# Reading the interface between a minibinder and a bacterial protein

The target is a bacterial large polyvalent protein-associated domain-containing protein, and the sequence used here may be a single domain of it. Its binding site is broad, spanning helices, strands and loops, and mixes charged side chains with aromatic and aliphatic ones.

Target sequence: MLKFLKVLFGDGGHVELVPASSSQNNQEQPFKHPSKAQLEECDRLGLEVKTGMSSRDIWQMVNDAKKDPRIKALDNAYLAQQRAIQEAEDREEYGDVIVDNFKRMEALCRAGVHHIVIFKKGKQVDADVFEFESANIDDENEKKISVMIEGYRPKIYKPRGDSPHIDWNKEIVFKSDQILEVETLPTPIDLFDIDSFEKAQERANQLKQKYL

Starting minibinder, 93 residues: EEFVEFFGKPLTEEQYDKLFEYYKELQEELFGIDPDDIDEDDFLDDLVELENYYNDPDAKDYFFYKLRQNPEKDKNKLKLFRKLRIYAKILQH

In silico complex, binder last:
Amino acid sequence: MLKFLKVLFGDGGHVELVPASSSQNNQEQPFKHPSKAQLEECDRLGLEVKTGMSSRDIWQMVNDAKKDPRIKALDNAYLAQQRAIQEAEDREEYGDVIVDNFKRMEALCRAGVHHIVIFKKGKQVDADVFEFESANIDDENEKKISVMIEGYRPKIYKPRGDSPHIDWNKEIVFKSDQILEVETLPTPIDLFDIDSFEKAQERANQLKQKYL
Amino acid sequence: EEFVEFFGKPLTEEQYDKLFEYYKELQEELFGIDPDDIDEDDFLDDLVELENYYNDPDAKDYFFYKLRQNPEKDKNKLKLFRKLRIYAKILQH
Repeated sequence: MLKFLKVLFGDGGHVELVPASSSQNNQEQPFKHPSKAQLEECDRLGLEVKTGMSSRDIWQMVNDAKKDPRIKALDNAYLAQQRAIQEAEDREEYGDVIVDNFKRMEALCRAGVHHIVIFKKGKQVDADVFEFESANIDDENEKKISVMIEGYRPKIYKPRGDSPHIDWNKEIVFKSDQILEVETLPTPIDLFDIDSFEKAQERANQLKQKYL
Repeated sequence: EEFVEFFGKPLTEEQYDKLFEYYKELQEELFGIDPDDIDEDDFLDDLVELENYYNDPDAKDYFFYKLRQNPEKDKNKLKLFRKLRIYAKILQH
């Protein structure tokens, strides 16, 4: 059983999450047909779709095929092309300044999980360690399009009778113009490593001094 | 013996069962899916995808591309991944 869980490079393509339905109790046996997107992916990767293959059969075949470096490279080239198309569309819609800023913020989310952030909060400058999750373009107001990072604020949680740990309990949003400096930590802070977390907070306070 | 590995660490049967129950709660909370309609294959598939997201830069790039396409659904998927990983770390501590 463990060996089927070792497929670490499974769904690296553009397959949407589709819940697999397999009931051993025979209550309902709906055959889930492959999606158009799945069939297009197979064609693009040169994979034969045989009669009777379900959506899950395709998912497994594609997942296994991507273990081959040649197929992985084809998939990566396709994704790069799709990202370039999306970027061009975004530049047409939002302009270069917004898109360049979005790319910078997204690159920070990719560079690591935990970051020291020096930021403006009204008239004050603050600093702490944050978890970054994703970057977005906020276009709800056409006259005030902005770029932001979504993430989490830390808190030390001390449960009764158990080890203290870092509770990343509160969502936080940084608009890109609030951020003065970001230092990405080379490795994520372990959930139970309070000492490393406190050392990172101390460094954040030291870096903050440049802006006071 | 054979056991489910998660980020290179085996899950005991008790830990696995707790993580699966939490997964079902999250699917209802984040996606509105009836917990009774979720089977073990769904969970195992999502664990593989979750591990790939954190360990494979190409999988992470794909997710960021998807976020541009459908932010609402795929943000909830990232929340699912994050909450599962955190709970698993707590269980294994």

All structures and binding effects described here are predicted by a model, and none is an experimental observation. Each round makes replacements in the parent sequence, meaning the best design so far, and is judged against it. Replacements always refer to the binder.

## The binder's C-terminal end and charged contacts

Round 1 tries A59S+H93L, and the modelled interface deteriorates. Binder position 59 has no lasting contact with either side chain, while the new leucine rests against target F192 as the histidine did. The binder shifts and its K60 gains a hydrogen bond to the backbone of target C109, so the contacts do not explain the decline.

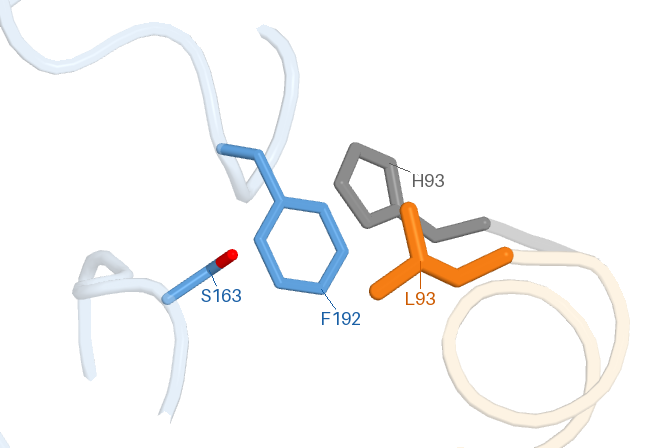
H93L is shown near target S163 and F192, with the old side chain in gray, the new one in orange and target residues in blue. Each close-up shows one of several predicted models, with close polar atoms joined by dashes; a bond that most other predictions lack is treated as absent in the text.

In round 2, D61W+H93S is predicted to be severely damaging. Binder D61 forms a salt bridge with target R110, whereas tryptophan lies against target Q82 and R83. The binder moves, breaking the bridge from its D58 to target K72, though D58 finds target R83. The serine still meets target F192. Exchanging a small acid for a bulky ring may disrupt this charged patch, but neither replacement is tested alone.

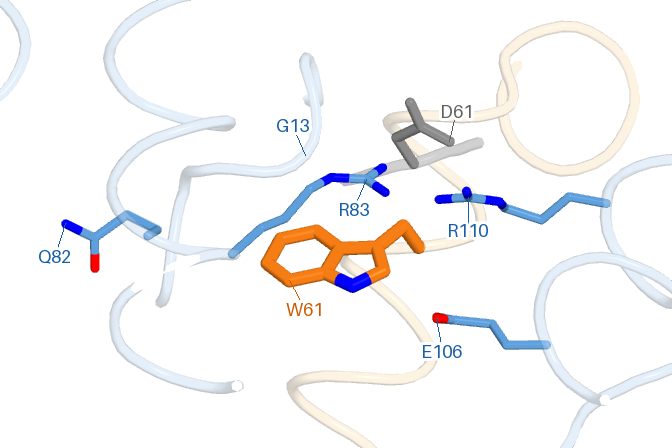
D61W is shown with target Q82, R83, E106 and R110.

Round 3, F64M+R82E, is far inferior by the score. In the parent sequence, binder F64 sits against target E106, C109 and R110. Binder R82 pairs with target E131, leans on Y152 and hydrogen-bonds to the W168 backbone. The variant cannot be placed reliably, so its contacts are unknown, although repulsion between the new glutamate and target E131 is a plausible contributor.

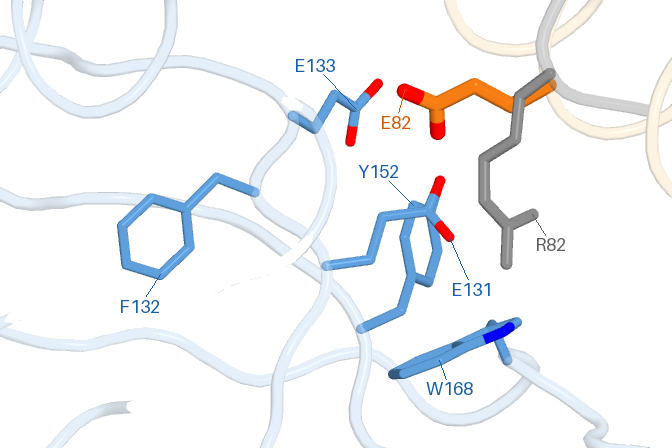
R82E is shown with target E131, E133, Y152 and W168.

Round 4 introduces D39E+D46E, which is predicted to be tolerated, with no real change. Both replacements lengthen an acid while keeping its charge. As the pose shifts, binder position 39 goes from grazing target A20, S21 and S23 to contacting Q29, and binder position 46 remains without a steady partner. The parent sequence stays.

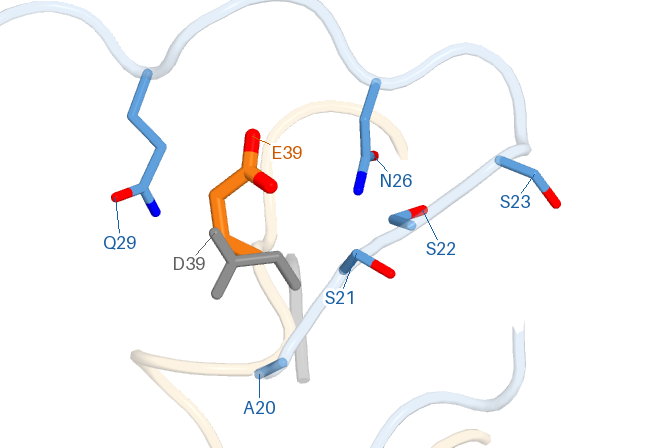
D39E is shown with target A20, S21, S23 and Q29.

With K79S+H93M, round 5 is expected to give a much weaker binder. The salt bridge from binder K79 to target E171 disappears, and the short, neutral serine finds no substitute. Methionine touches target S163 as well as F192, and the shifted binder gains a bridge from its D42 to target R56. These additions apparently fail to offset what is lost.

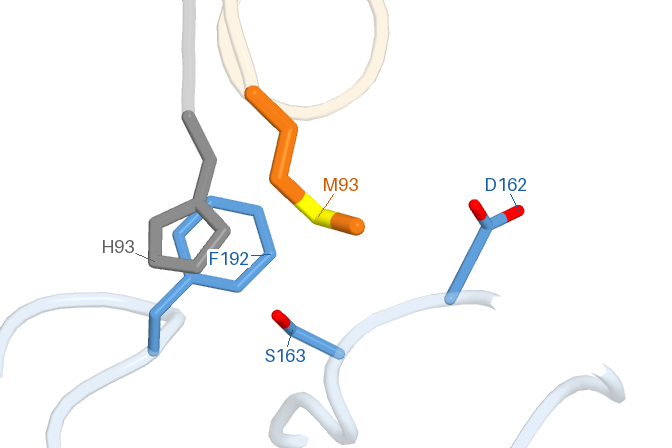
H93M is shown with target D162, S163 and F192.

The modelled interface deteriorates in round 6 with F64Y+K79N. Tyrosine keeps target R110 but trades E106 and C109 for S134 and a hydrogen bond to the E133 backbone. Asparagine hydrogen-bonds to target Y152 in place of the bridge to E171, and the pose shifts. The new hydrogen bonds seem to be worth less than the original packing and charge pairing.

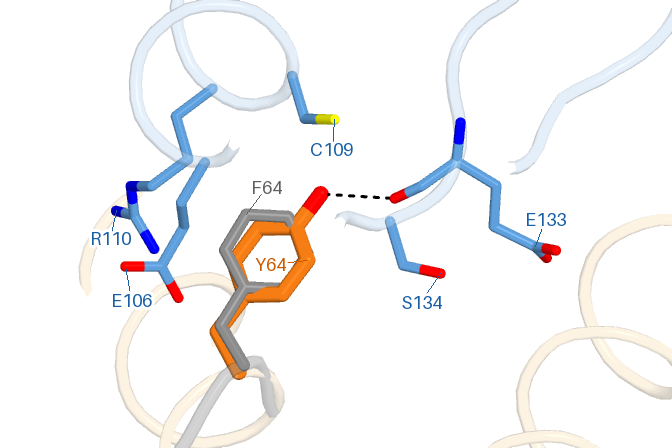
F64Y is shown with target E106, C109, R110, E133 and S134.

## Around target W59, W168 and L191

Round 7 applies D45K+K89I to the still unchanged starting design, and the modelled interface improves. Binder position 45 gives up its salt bridge to target R56 but stays against W59. Where binder K89 only brushes target L191 and F192, isoleucine settles against both, as suits a branched hydrocarbon beside two nonpolar residues. The pose also shifts, pairing binder D39 with target K32 and bringing binder V48 onto target W59. Both replacements enter the parent sequence.

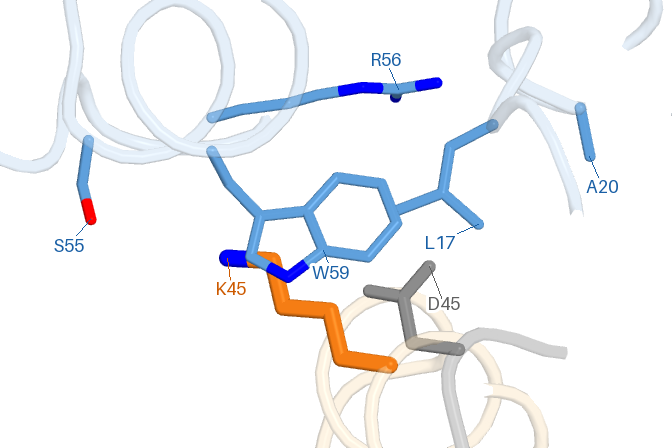
D45K is shown with target L17, R56 and W59.

In round 8, E13K+I86H is predicted to be advantageous. Binder position 13 has no stable contact before or after. Binder I86 only skims target L191, whereas histidine fits against both L191 and W168, perhaps because a flat, polar ring suits the space beside tryptophan. Elsewhere, binder F3 meets target F4 and binder D42 pairs with target K32. Histidine offers the more direct explanation, but the charge reversal could act at a distance. Both replacements are carried forward.

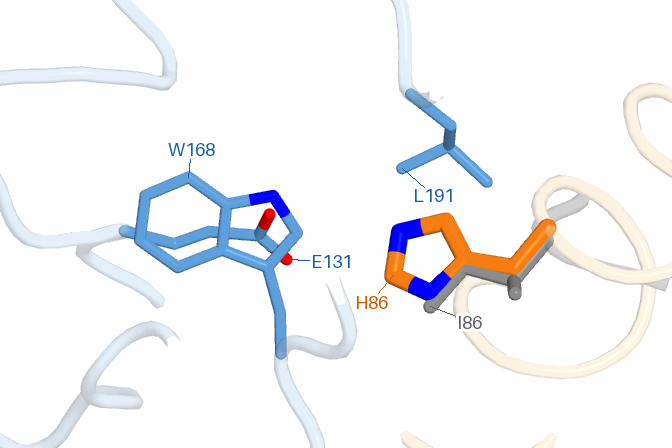
I86H is shown with target E131, W168 and L191.

## Binder helices 2 and 3 and their surroundings

Round 9, F64S+Q69T, is inferior to this new parent sequence by the score. Serine retains target E106 but loses the contacts that phenylalanine makes with C109 and R110. Binder position 69 hardly reaches target Q86 with either side chain, so the loss of the ring's broad surface is the likelier cause.

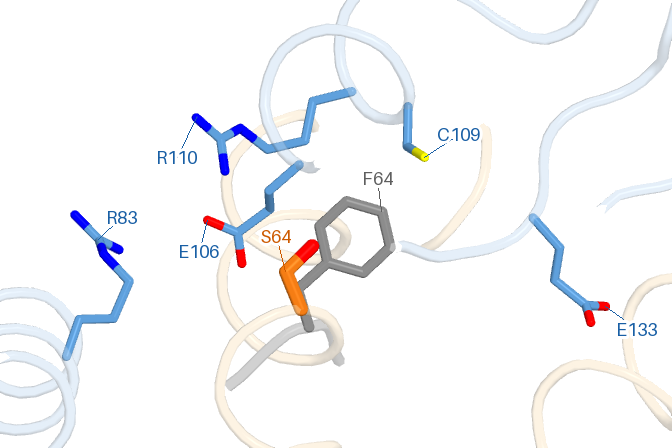
F64S is shown with target E106, C109 and R110.

D17V+H93I, in round 10, is expected to make a weaker binder. Valine just reaches target F9, from a position that previously had no steady contact. Isoleucine loses the histidine's contact with target F192, and binder I90 also leaves that ring as the pose shifts. Loosening this end may outweigh new contacts such as that of binder E2 with target L17.

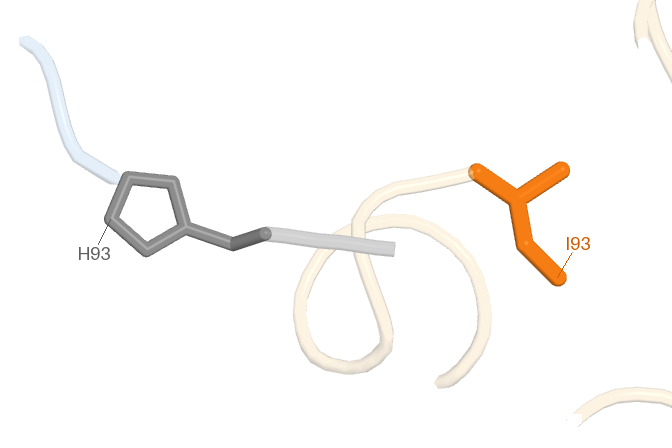
H93I is shown with the old binder laid onto the new pose and no target residue close enough to draw.

Round 11 tests D41E+K45D, and the modelled interface is about as good as before. Binder D41 lies against target R56 and forms a salt bridge with it, while glutamate there makes only glancing contact. The restored binder D45 takes up a bridge to the same arginine, so one acid may be covering for the other. Binder D39 loses target Q29 and K32. The parent sequence is retained.

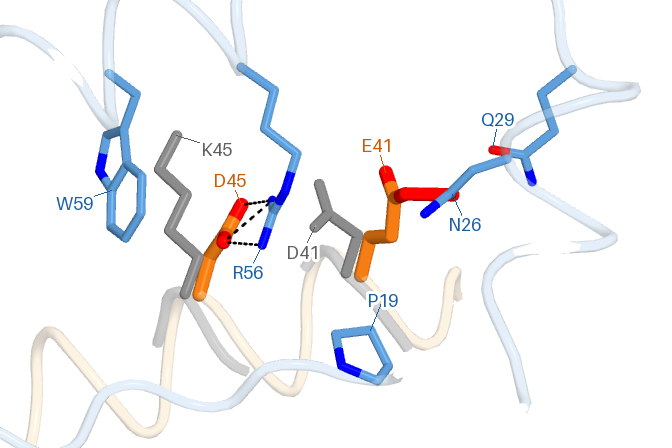
D41E+K45D is shown with target P19, Q29, R56 and W59.

In round 12, E49N+R68I makes the modelled interface deteriorate sharply. Asparagine loses the hydrogen bond from binder E49 to target W59. Binder R68 lies along target Q86 and F102 and pairs with D90, but isoleucine keeps only F102 in a shifted pose. Arginine probably suits this spot because it combines a long packing surface with a charged tip, although the two losses cannot be separated.

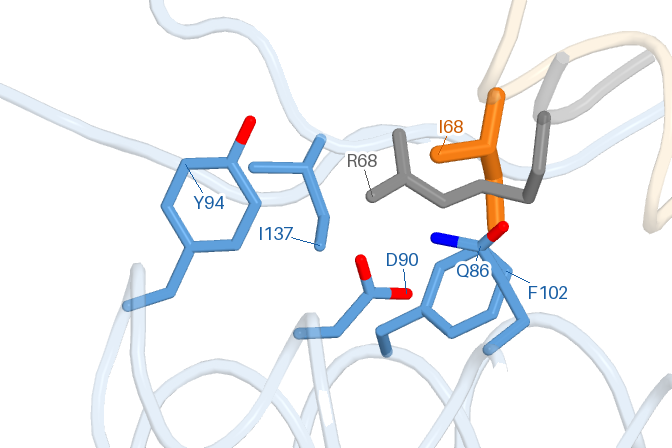
R68I is shown with target Q86, D90 and F102.

Round 13 brings F7M+E51D, which is level with the parent sequence by the score. Neither original residue holds a steady contact. Methionine now grazes target G13 and V15, while aspartate touches V15 and hydrogen-bonds to its backbone. The extra contacts bring no clear predicted benefit, and the pair is not kept.

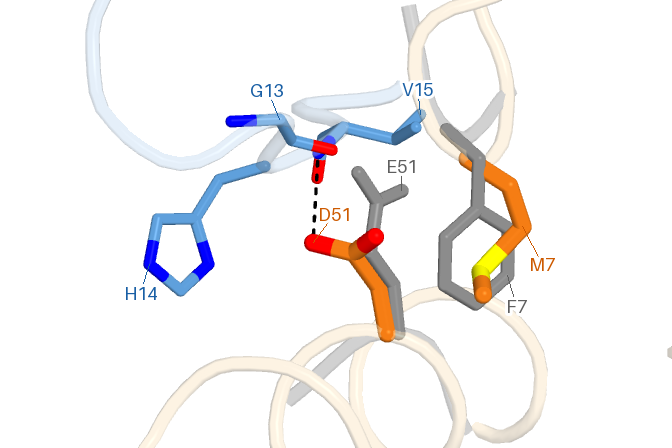
F7M+E51D is shown with target G13, H14 and V15.

Round 14 uses K45D+I89K to undo round 7, and is predicted to be strongly damaging. Aspartate regains the bridge to target R56 and still touches W59, while lysine keeps target L191 but loses F192. Binder I90 also loses target F192, and binder H86 leaves target W168. Since K45D is tolerated in round 11, I89K is the likelier cause, with the caveat that D41E accompanies it in that earlier round.

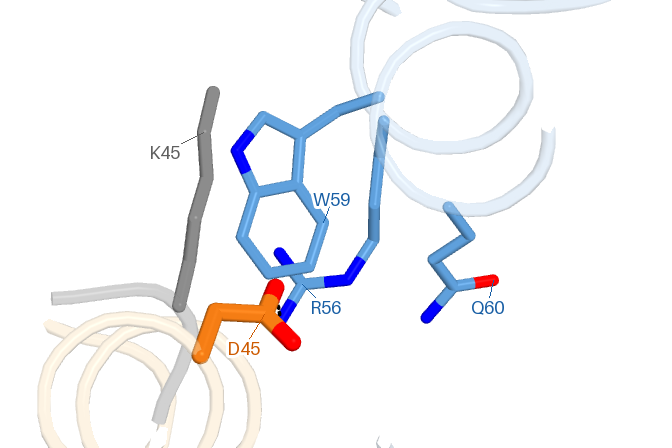
K45D is shown with target R56, W59 and Q60.

Round 15 combines K45E+F64A and is expected to yield a weaker binder. Glutamate preserves the contact with target W59 and adds a salt bridge to R56. Alanine, like serine in round 9, keeps target E106 but loses C109 and R110, which again suggests a cost to removing the ring.

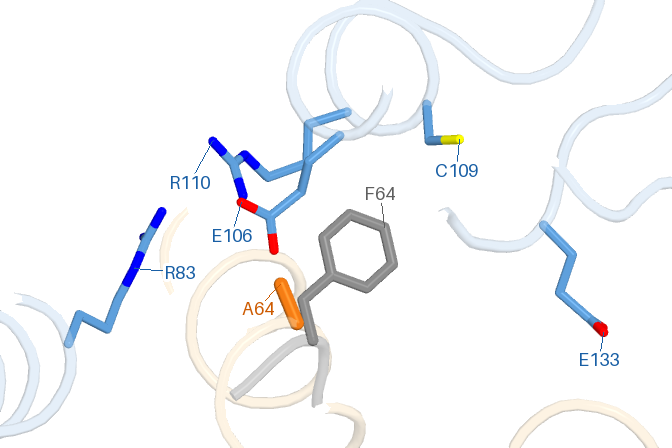
F64A is shown with target E106, C109 and R110.

## The interface as a whole

The best design comes from round 8. It carries E13K+D45K+I86H+K89I, is superior to the starting design by the score, and has a confidently predicted interface.

Final sequence: EEFVEFFGKPLTKEQYDKLFEYYKELQEELFGIDPDDIDEDDFLKDLVELENYYNDPDAKDYFFYKLRQNPEKDKNKLKLFRKLRHYAIILQH

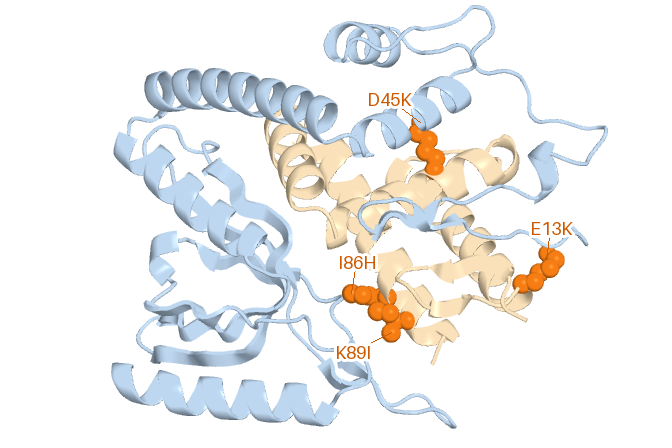
The final complex is shown with the target in pale blue, the binder in pale orange and the side chains that differ from the start as orange spheres.

Because every round changes two residues, preferences at single positions remain inferences. The predictions favor covering target W168, L191 and F192, using histidine at binder position 86 and a nonpolar isoleucine at 89, alongside binder I90 and H93. They also favor phenylalanine at binder position 64, against target E106, C109 and R110. Every variant that replaces binder F64 or H93 fares worse.

Around these packing contacts, the predictions favor matched charges: binder D61 with target R110, binder R68 with target D90, and binder K79 with target E171. They also favor keeping binder R82 beside target Y152 and W168, and an acid within reach of target R56, while binder position 45 appears able to take either charge. The changes to avoid are lysine at binder position 89, a bulky ring at 61, a small side chain at 64, and removal or reversal of the positive charges at 68, 79 and 82.